Client: The target is the terminase small subunit protein from Alphaproteobacteria: MAAERPTLFSETLAAEICRRLADGELLCDICRPTRMPSRDTVRRWQNENGPFRGQYAVARDQQADALAEEAVHIARNAEAGTVSMCKLQIETIKWLTAKIAPKRYGEKAVPEAAPAEASIGDAIEKGRERVARLRMGGG

The starting nanobody, numbered sequentially, is: QVQLQESGGGLVQAGGSLRLSCAASGNTRSIIFMGWYRQAPGKEREFVAGIADGDTRYADSVKGRFTISRDNAKNTVYLQMNSLKPEDTAVYYCAALSFTNIRFYWGQGTQVTVSS

Here is the predicted structure of the unmutated complex.
């Protein structure tokens, strides 16, 4: 018998998807094996199942938070010889976090009830300013 | 550990086209971003194009001329470069971001030279 992709909502598969997203896997990779639902099926499950939509959003927020923390670390540890590379890495991470968690890291900031986001944003901006000073200051 | 291998560089006349490839190997499950960066002689490395889970981003200087794509296996990313200009001359580097240790990996680069 040919293997068929799941199309009916499964709490077990939904939980696996959320766990793997939080661990950093891409949805396209999670969905590649035929034992997993397609990406379109996962989108439909989100539209039809509020608890899953919430769990999915939490998993994406966790992924984005880990990336934002690393951007802060990169900015704090930039040196004159690495400043240009650190800038490129931080810019890539910022783009990723905005795509992964648009409510938390997008252009429309989440309300002030999330102060960690504001702190991370400030640290990223201070890192960019430090990098700019290093390049202007010369060595 | 992720290893990246670029290919497809070369010499081309202005207005021509090239297609770059970047093959990833090693622990590729955790790759959440792949992209292309370039460095012209005497200049700093700059972003060209990137792809993450189907979302793409382009530098303003290449929009409409360059297209990034990733194959179904996700281990290879491509950069289709059309309407090439002499100012596109650079070493092009593939990069990948692994979520396992939130670390960037870089290829050795491939030379693209656009003659007038």
């Amino acid at each position: 018998m040919a293997a068929e992709r799941p199309t009916l909502f499964s709490e077990t598969l939904a939980a696996e998807i959320c766990r793997r997203l939080a661990d950093g896997e891409l949805l396209c990779d999670i969905c590649r094996p035929t034992r997993m639902p397609s990406r379109d099926t996962v989108r439909r499950w989100q539209n039809e199942n509020g608890p899953f939509r919430g769990q999915y959003a939490v998993a994406r927020d966790q992924q984005a938070d880990a990336l934002a923390e690393e951007a802060v670390h990169i900015a704090r540890n930039a040196e004159a010889g690495t400043v240009s590379m650190c800038k490129l890495q931080i810019e890539t991470i910022k783009w990723l976090t905005a795509k992964i968690a648009p409510k938390r890291y997008g252009e429309k900031a989440v309300p002030e009830a999330a102060p960690a986001e504001a702190s991370i944003g400030d640290a990223i901006e201070k890192g960019r300013e430090r990098v700019a000073r290093l390049r202007m200051g010369g060595g | 550990q992720v290893q990246l291998q670029e290919s497809g560089g070369g010499l081309v006349q202005a207005g021509g086209s090239l297609r770059l490839s970047c093959a990833a190997s090693g622990n590729t499950r955790s790759i959440i971003f792949m992209g292309w960066y370039r460095q012209a002689p005497g200049k700093e490395r700059e972003f060209v194009a990137g792809i993450a889970d189907g979302d793409t981003r382009y530098a303003d200087s290449v929009k409409g001329r360059f297209t990034i794509s990733r194959d179904n296996a996700k281990n290879t990313v491509y950069l289709q470069m059309n309407s090439l200009k002499p100012e596109d001359t650079a070493v092009y580097y593939c990069a990948a971001l692994s979520f396992t240790n939130i670390r960037f990996y870089w290829g050795q680069g491939t030379q693209v030279t656009v003659s007038s």

Consultant: Every structure and outcome here is a computed prediction, with no binding measurements behind it.

Client: In the binder, Ser30 grazes target Gly24, Phe33 rests on target Thr92, Trp95 and Leu96, and Gly54 has no steady partner. Is S30T/F33Y/G54D worth pursuing for binding?

Consultant: Yes, it is predicted to bind better and becomes the best design so far. Thr30 settles against Gly24, Tyr33 keeps the same neighbours, and Asp54 forms a salt bridge with target Arg39. That charge pairing may help, but no substitution can be credited alone.

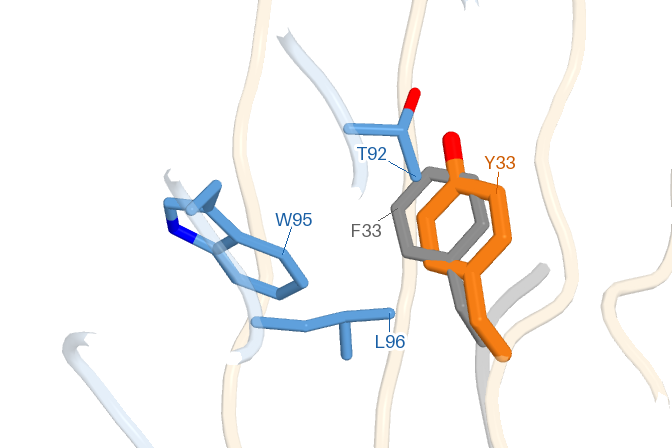
F33Y beside target Thr92, Trp95 and Leu96, with the old side chain gray, the new orange and target residues blue. The close-ups each come from a single predicted structure, whose polar contacts are dashed; the text follows the consensus of the predictions, so the two can differ.

Client: Binder Asp53, in CDR2, touches target Leu26, hydrogen-bonds to the Cys28 backbone and pairs with Arg39. True or false: D53W strengthens binding.

Consultant: False; predicted binding gets weaker. Tryptophan reaches target Leu26, Leu96, Lys99 and Ile100, but that packing apparently cannot replace the hydrogen bond and salt bridge.

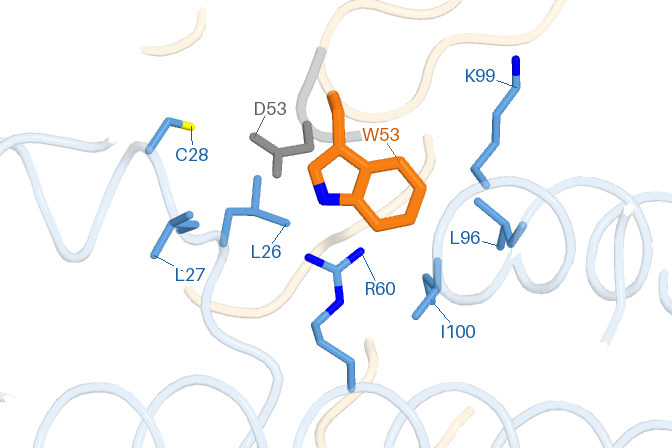
D53W among target Leu26, Cys28, Leu96, Lys99 and Ile100.

Client: Binder Phe104, in CDR3, lies against Gln89, Thr92 and Ile93 on a target helix. Does F104E retain less affinity than the best design so far?

Consultant: Yes, far less is expected, and the binder cannot be placed reliably. A carboxylate is probably costly to bury where the ring sat.

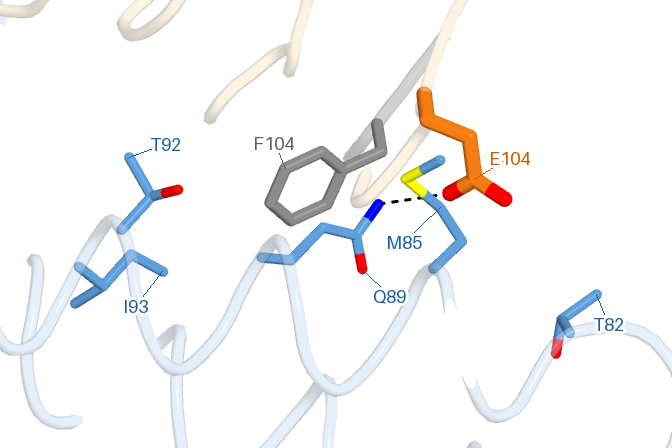
F104E near target Gln89, Thr92 and Ile93.

Client: Would D53E, lengthening the binder's acid beside target Leu26, Cys28 and Arg39, hurt its grip?

Consultant: No, the modelled grip improves, and the substitution is kept. Glu53 hydrogen-bonds to the backbones of target Leu27 and Cys28 and pairs with both Arg39 and Arg60. The extra methylene seems to give the charge a better reach.

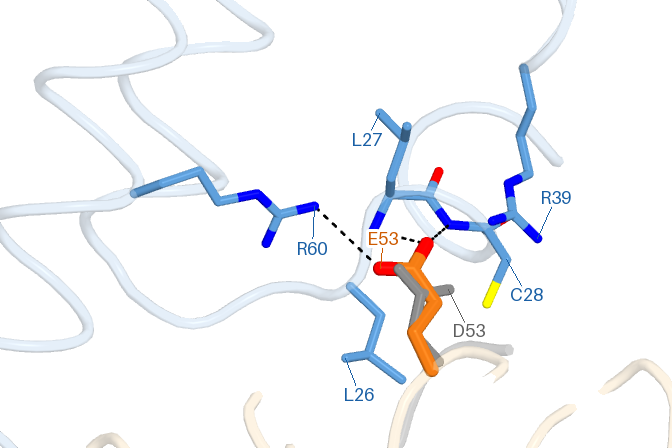
D53E with target Leu27, Cys28, Arg39 and Arg60.

Client: Next door, binder Ala52 touches only target Trp95. Is A52Y worth pursuing?

Consultant: Yes, computed binding improves, so this is now the best design so far. Tyr52 contacts target Leu26, Trp95, Leu96, Lys99 and Ile100 and hydrogen-bonds to Arg60, which loses its bridge to binder Glu53. The ring likely fills a largely hydrophobic hollow that alanine left open.

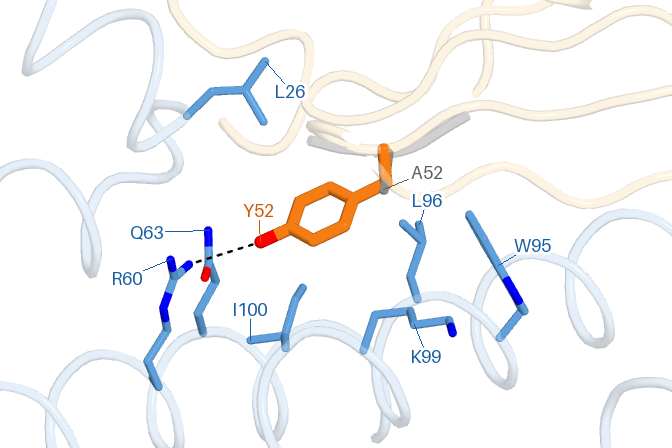
A52Y amid target Leu26, Arg60, Trp95, Leu96 and Ile100.

Client: Binder Ile32 sits against target Gly24, Leu26 and Leu67. Binder Ile51 only brushes target Trp95, as binder Leu97 does target Leu67, Ile93 and Leu96. True or false: I32Y/I51F/L97S strengthens binding.

Consultant: False; predicted binding is far weaker, with no dependable arrangement of the complex. Larger rings may crowd their surroundings while serine removes hydrophobic support, but these effects cannot be separated.

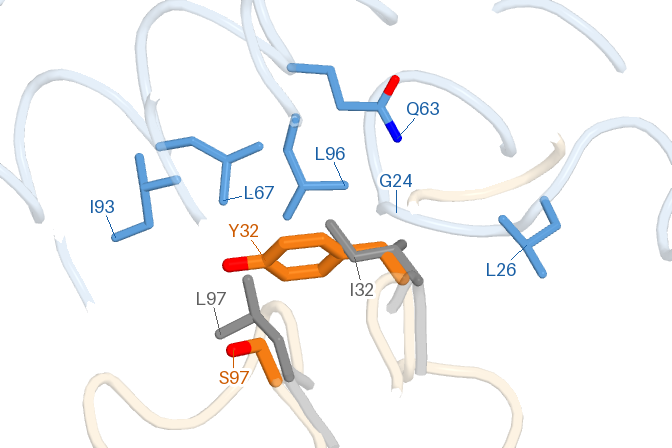
I32Y and L97S laid onto the earlier design's pose, near target Gly24, Leu26, Leu67 and Ile93.

Client: Does F104W, enlarging the binder's ring against target Gln89, Thr92 and Ile93, retain less affinity?

Consultant: No, predicted affinity is about the same, so Phe104 stays. Tryptophan keeps the Gln89 and Thr92 contacts, though not Ile93, suggesting that either aromatic covers this helix adequately.

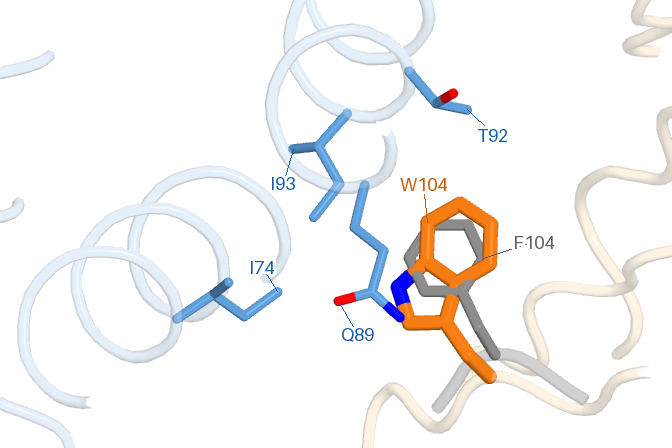
F104W beside target Gln89, Thr92 and Ile93.

Client: Binder Ser98, in CDR3, makes no lasting target contact. Would S98R hurt the grip?

Consultant: No, binding is expected to hold steady. Arginine finds no regular partner either, which probably explains the tolerance. It is not adopted.

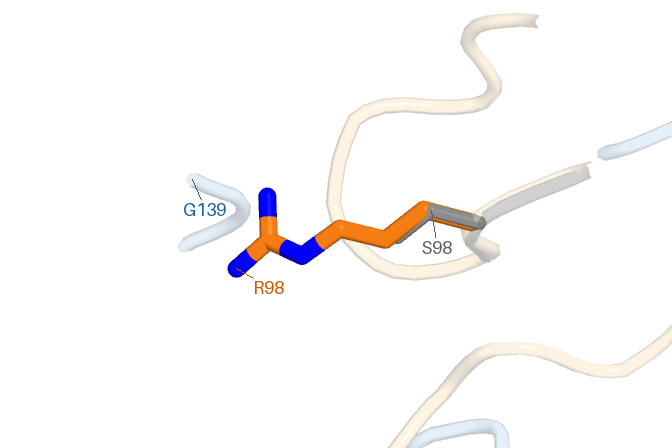
S98R with target Gly139.

Client: Binder Gly50 skims target Trp95, while binder Tyr52 fills its hollow and Leu97 makes those glancing hydrophobic contacts. Is G50N/Y52K/L97F worth pursuing?

Consultant: No, it is predicted to bind far worse, and its placement is uncertain. Lysine would put positive charge near target Arg60 and Lys99, though added bulk at the other two positions could also be responsible.

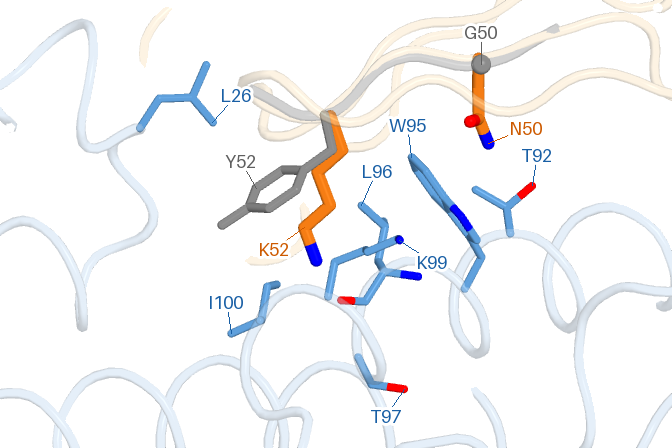
Y52K and G50N laid onto the earlier design's pose, near target Leu26, Trp95 and Lys99.

Client: In the binder, Ile32 meets target Gly24, Leu26 and Leu67, Asp54 pairs with target Arg39, and Thr56 grazes target Trp95. True or false: I32T/D54W/T56V strengthens binding.

Consultant: False; modelled binding falls sharply. Thr32 and Val56 hardly reach the target. Trp54 lies against target Cys28 and Arg39, but that arginine loses its salt bridges to binder positions 53 and 54, a plausible but unisolated cause.

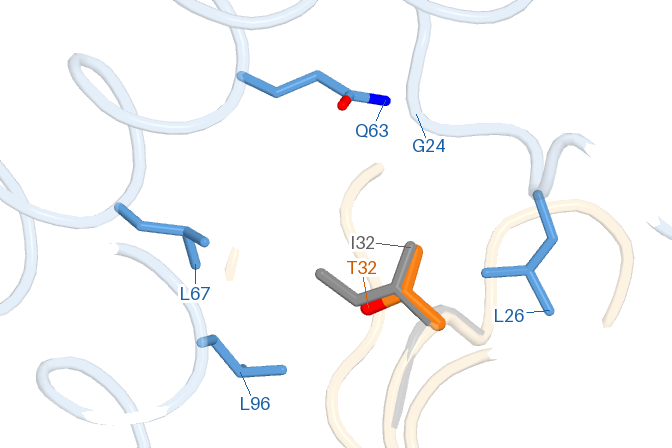
I32T near target Gly24, Leu26 and Leu67.

Client: Does Y52D, replacing the binder's ring between target Leu26 and the Trp95 helix, retain less affinity?

Consultant: Yes, much less is predicted. Asp52 touches only target Trp95 and Leu96. It probably underfills the hollow and brings charge into nonpolar surroundings.

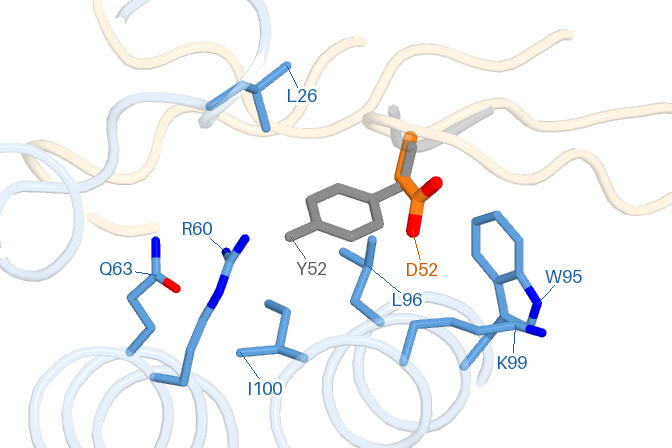
Y52D among target Leu26, Arg60, Trp95 and Leu96.

Client: Alongside binder Tyr52, Glu53 holds the target's Leu27 and Cys28 backbones and Arg39. Binder Phe99 covers target Asp23, Gly24, Gln63, Ala66 and Leu67. Would Y52E/E53D/F99L hurt the grip?

Consultant: Yes, the computed grip weakens greatly. Glu52 pairs with target Arg60 but loses Lys99 and Ile100, Asp53 gives up target Leu27, and Leu99 misses target Asp23 and Ala66. One new salt bridge apparently cannot offset the combined losses.

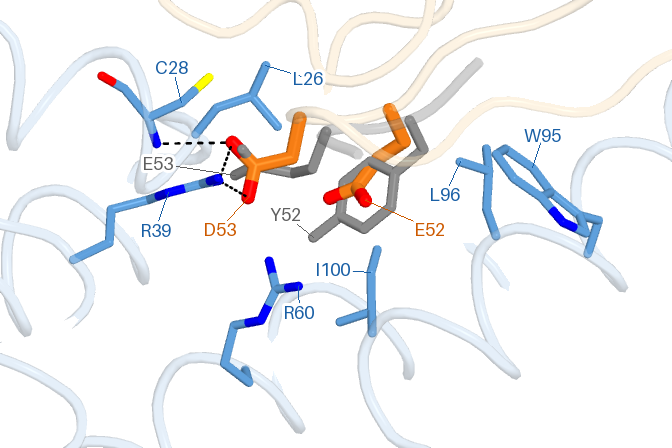
Y52E and E53D with target Leu26, Cys28, Arg39 and Arg60.

Client: Binder Ile31 brushes target Leu26, binder Tyr52 offers its hydroxyl to target Arg60, and binder Arg57 leans on target Trp95. Is I31V/Y52F/R57N worth pursuing?

Consultant: Not for binding; the prediction is essentially unchanged, so it is set aside. Val31 and Asn57 keep the same neighbours, and Phe52 preserves the packing without the hydrogen bond. The ring seems to matter more than the hydroxyl, although the accompanying substitutions blur that comparison.

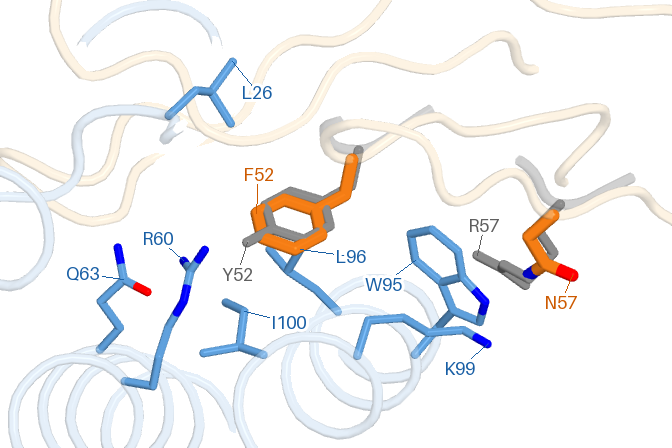
Y52F and R57N near target Leu26, Arg60 and Trp95.

Client: True or false: Y52W/R57F/F104L, changing the binder's residues in the hollow, on target Trp95 and over target Gln89, Thr92 and Ile93, strengthens binding.

Consultant: False; it is predicted to weaken. Trp52 loses target Leu26, Phe57 stays on Trp95, and Leu104 keeps only Gln89. Binder Glu53 regains target Arg60, but a poorer fit at 52 or thinner coverage at 104 may outweigh that.

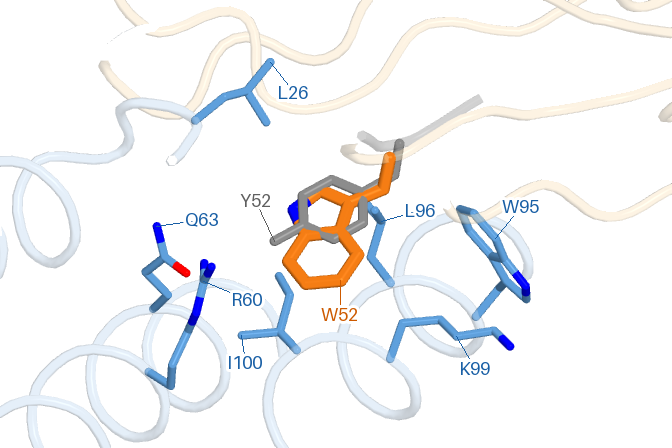
Y52W amid target Leu26, Arg60, Trp95 and Ile100.

Client: Would R57H, at the binder's arginine resting on target Trp95, hurt the grip?

Consultant: No, predicted binding holds steady, and Arg57 stays. Histidine also lies against Trp95, so a long, charged side chain seems unnecessary. Binder Ile32 loses its target contacts without evident cost, which the local contacts do not explain.

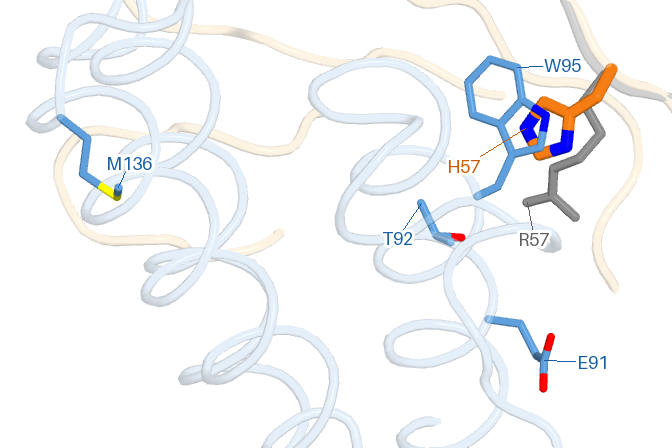
R57H beside target Glu91, Thr92 and Trp95.

Client: Which design comes out best overall?

Consultant: The one carrying S30T/F33Y/A52Y/D53E/G54D, predicted to bind far better than the start, with a confidently modelled interface: QVQLQESGGGLVQAGGSLRLSCAASGNTRTIIYMGWYRQAPGKEREFVAGIYEDDTRYADSVKGRFTISRDNAKNTVYLQMNSLKPEDTAVYYCAALSFTNIRFYWGQGTQVTVSS

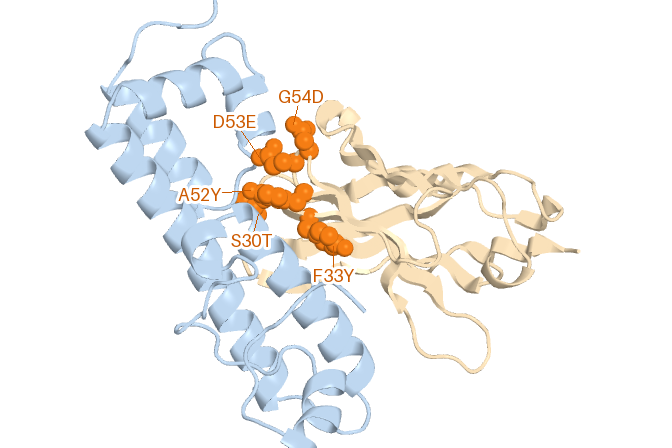
The final complex, with the target pale blue, the binder pale orange and side chains that differ from the start as orange spheres.

Client: What does this target want from a binder?

Consultant: The predictions favor acids facing target Arg39: Glu53, long enough also to hold the Leu27 and Cys28 backbones, and probably Asp54. They favor tyrosine, or perhaps phenylalanine, at binder position 52, between target Leu26 and the Trp95 helix, and an aromatic at 104 over target Gln89 and Thr92. Binder Tyr33 and Phe99 extend the packing, though their individual contributions are unresolved, while positions 57 and 98 look tolerant.

The predictions argue against charged side chains at 52 or 104, and against trading the acids facing target Arg39 for bulky hydrophobic rings.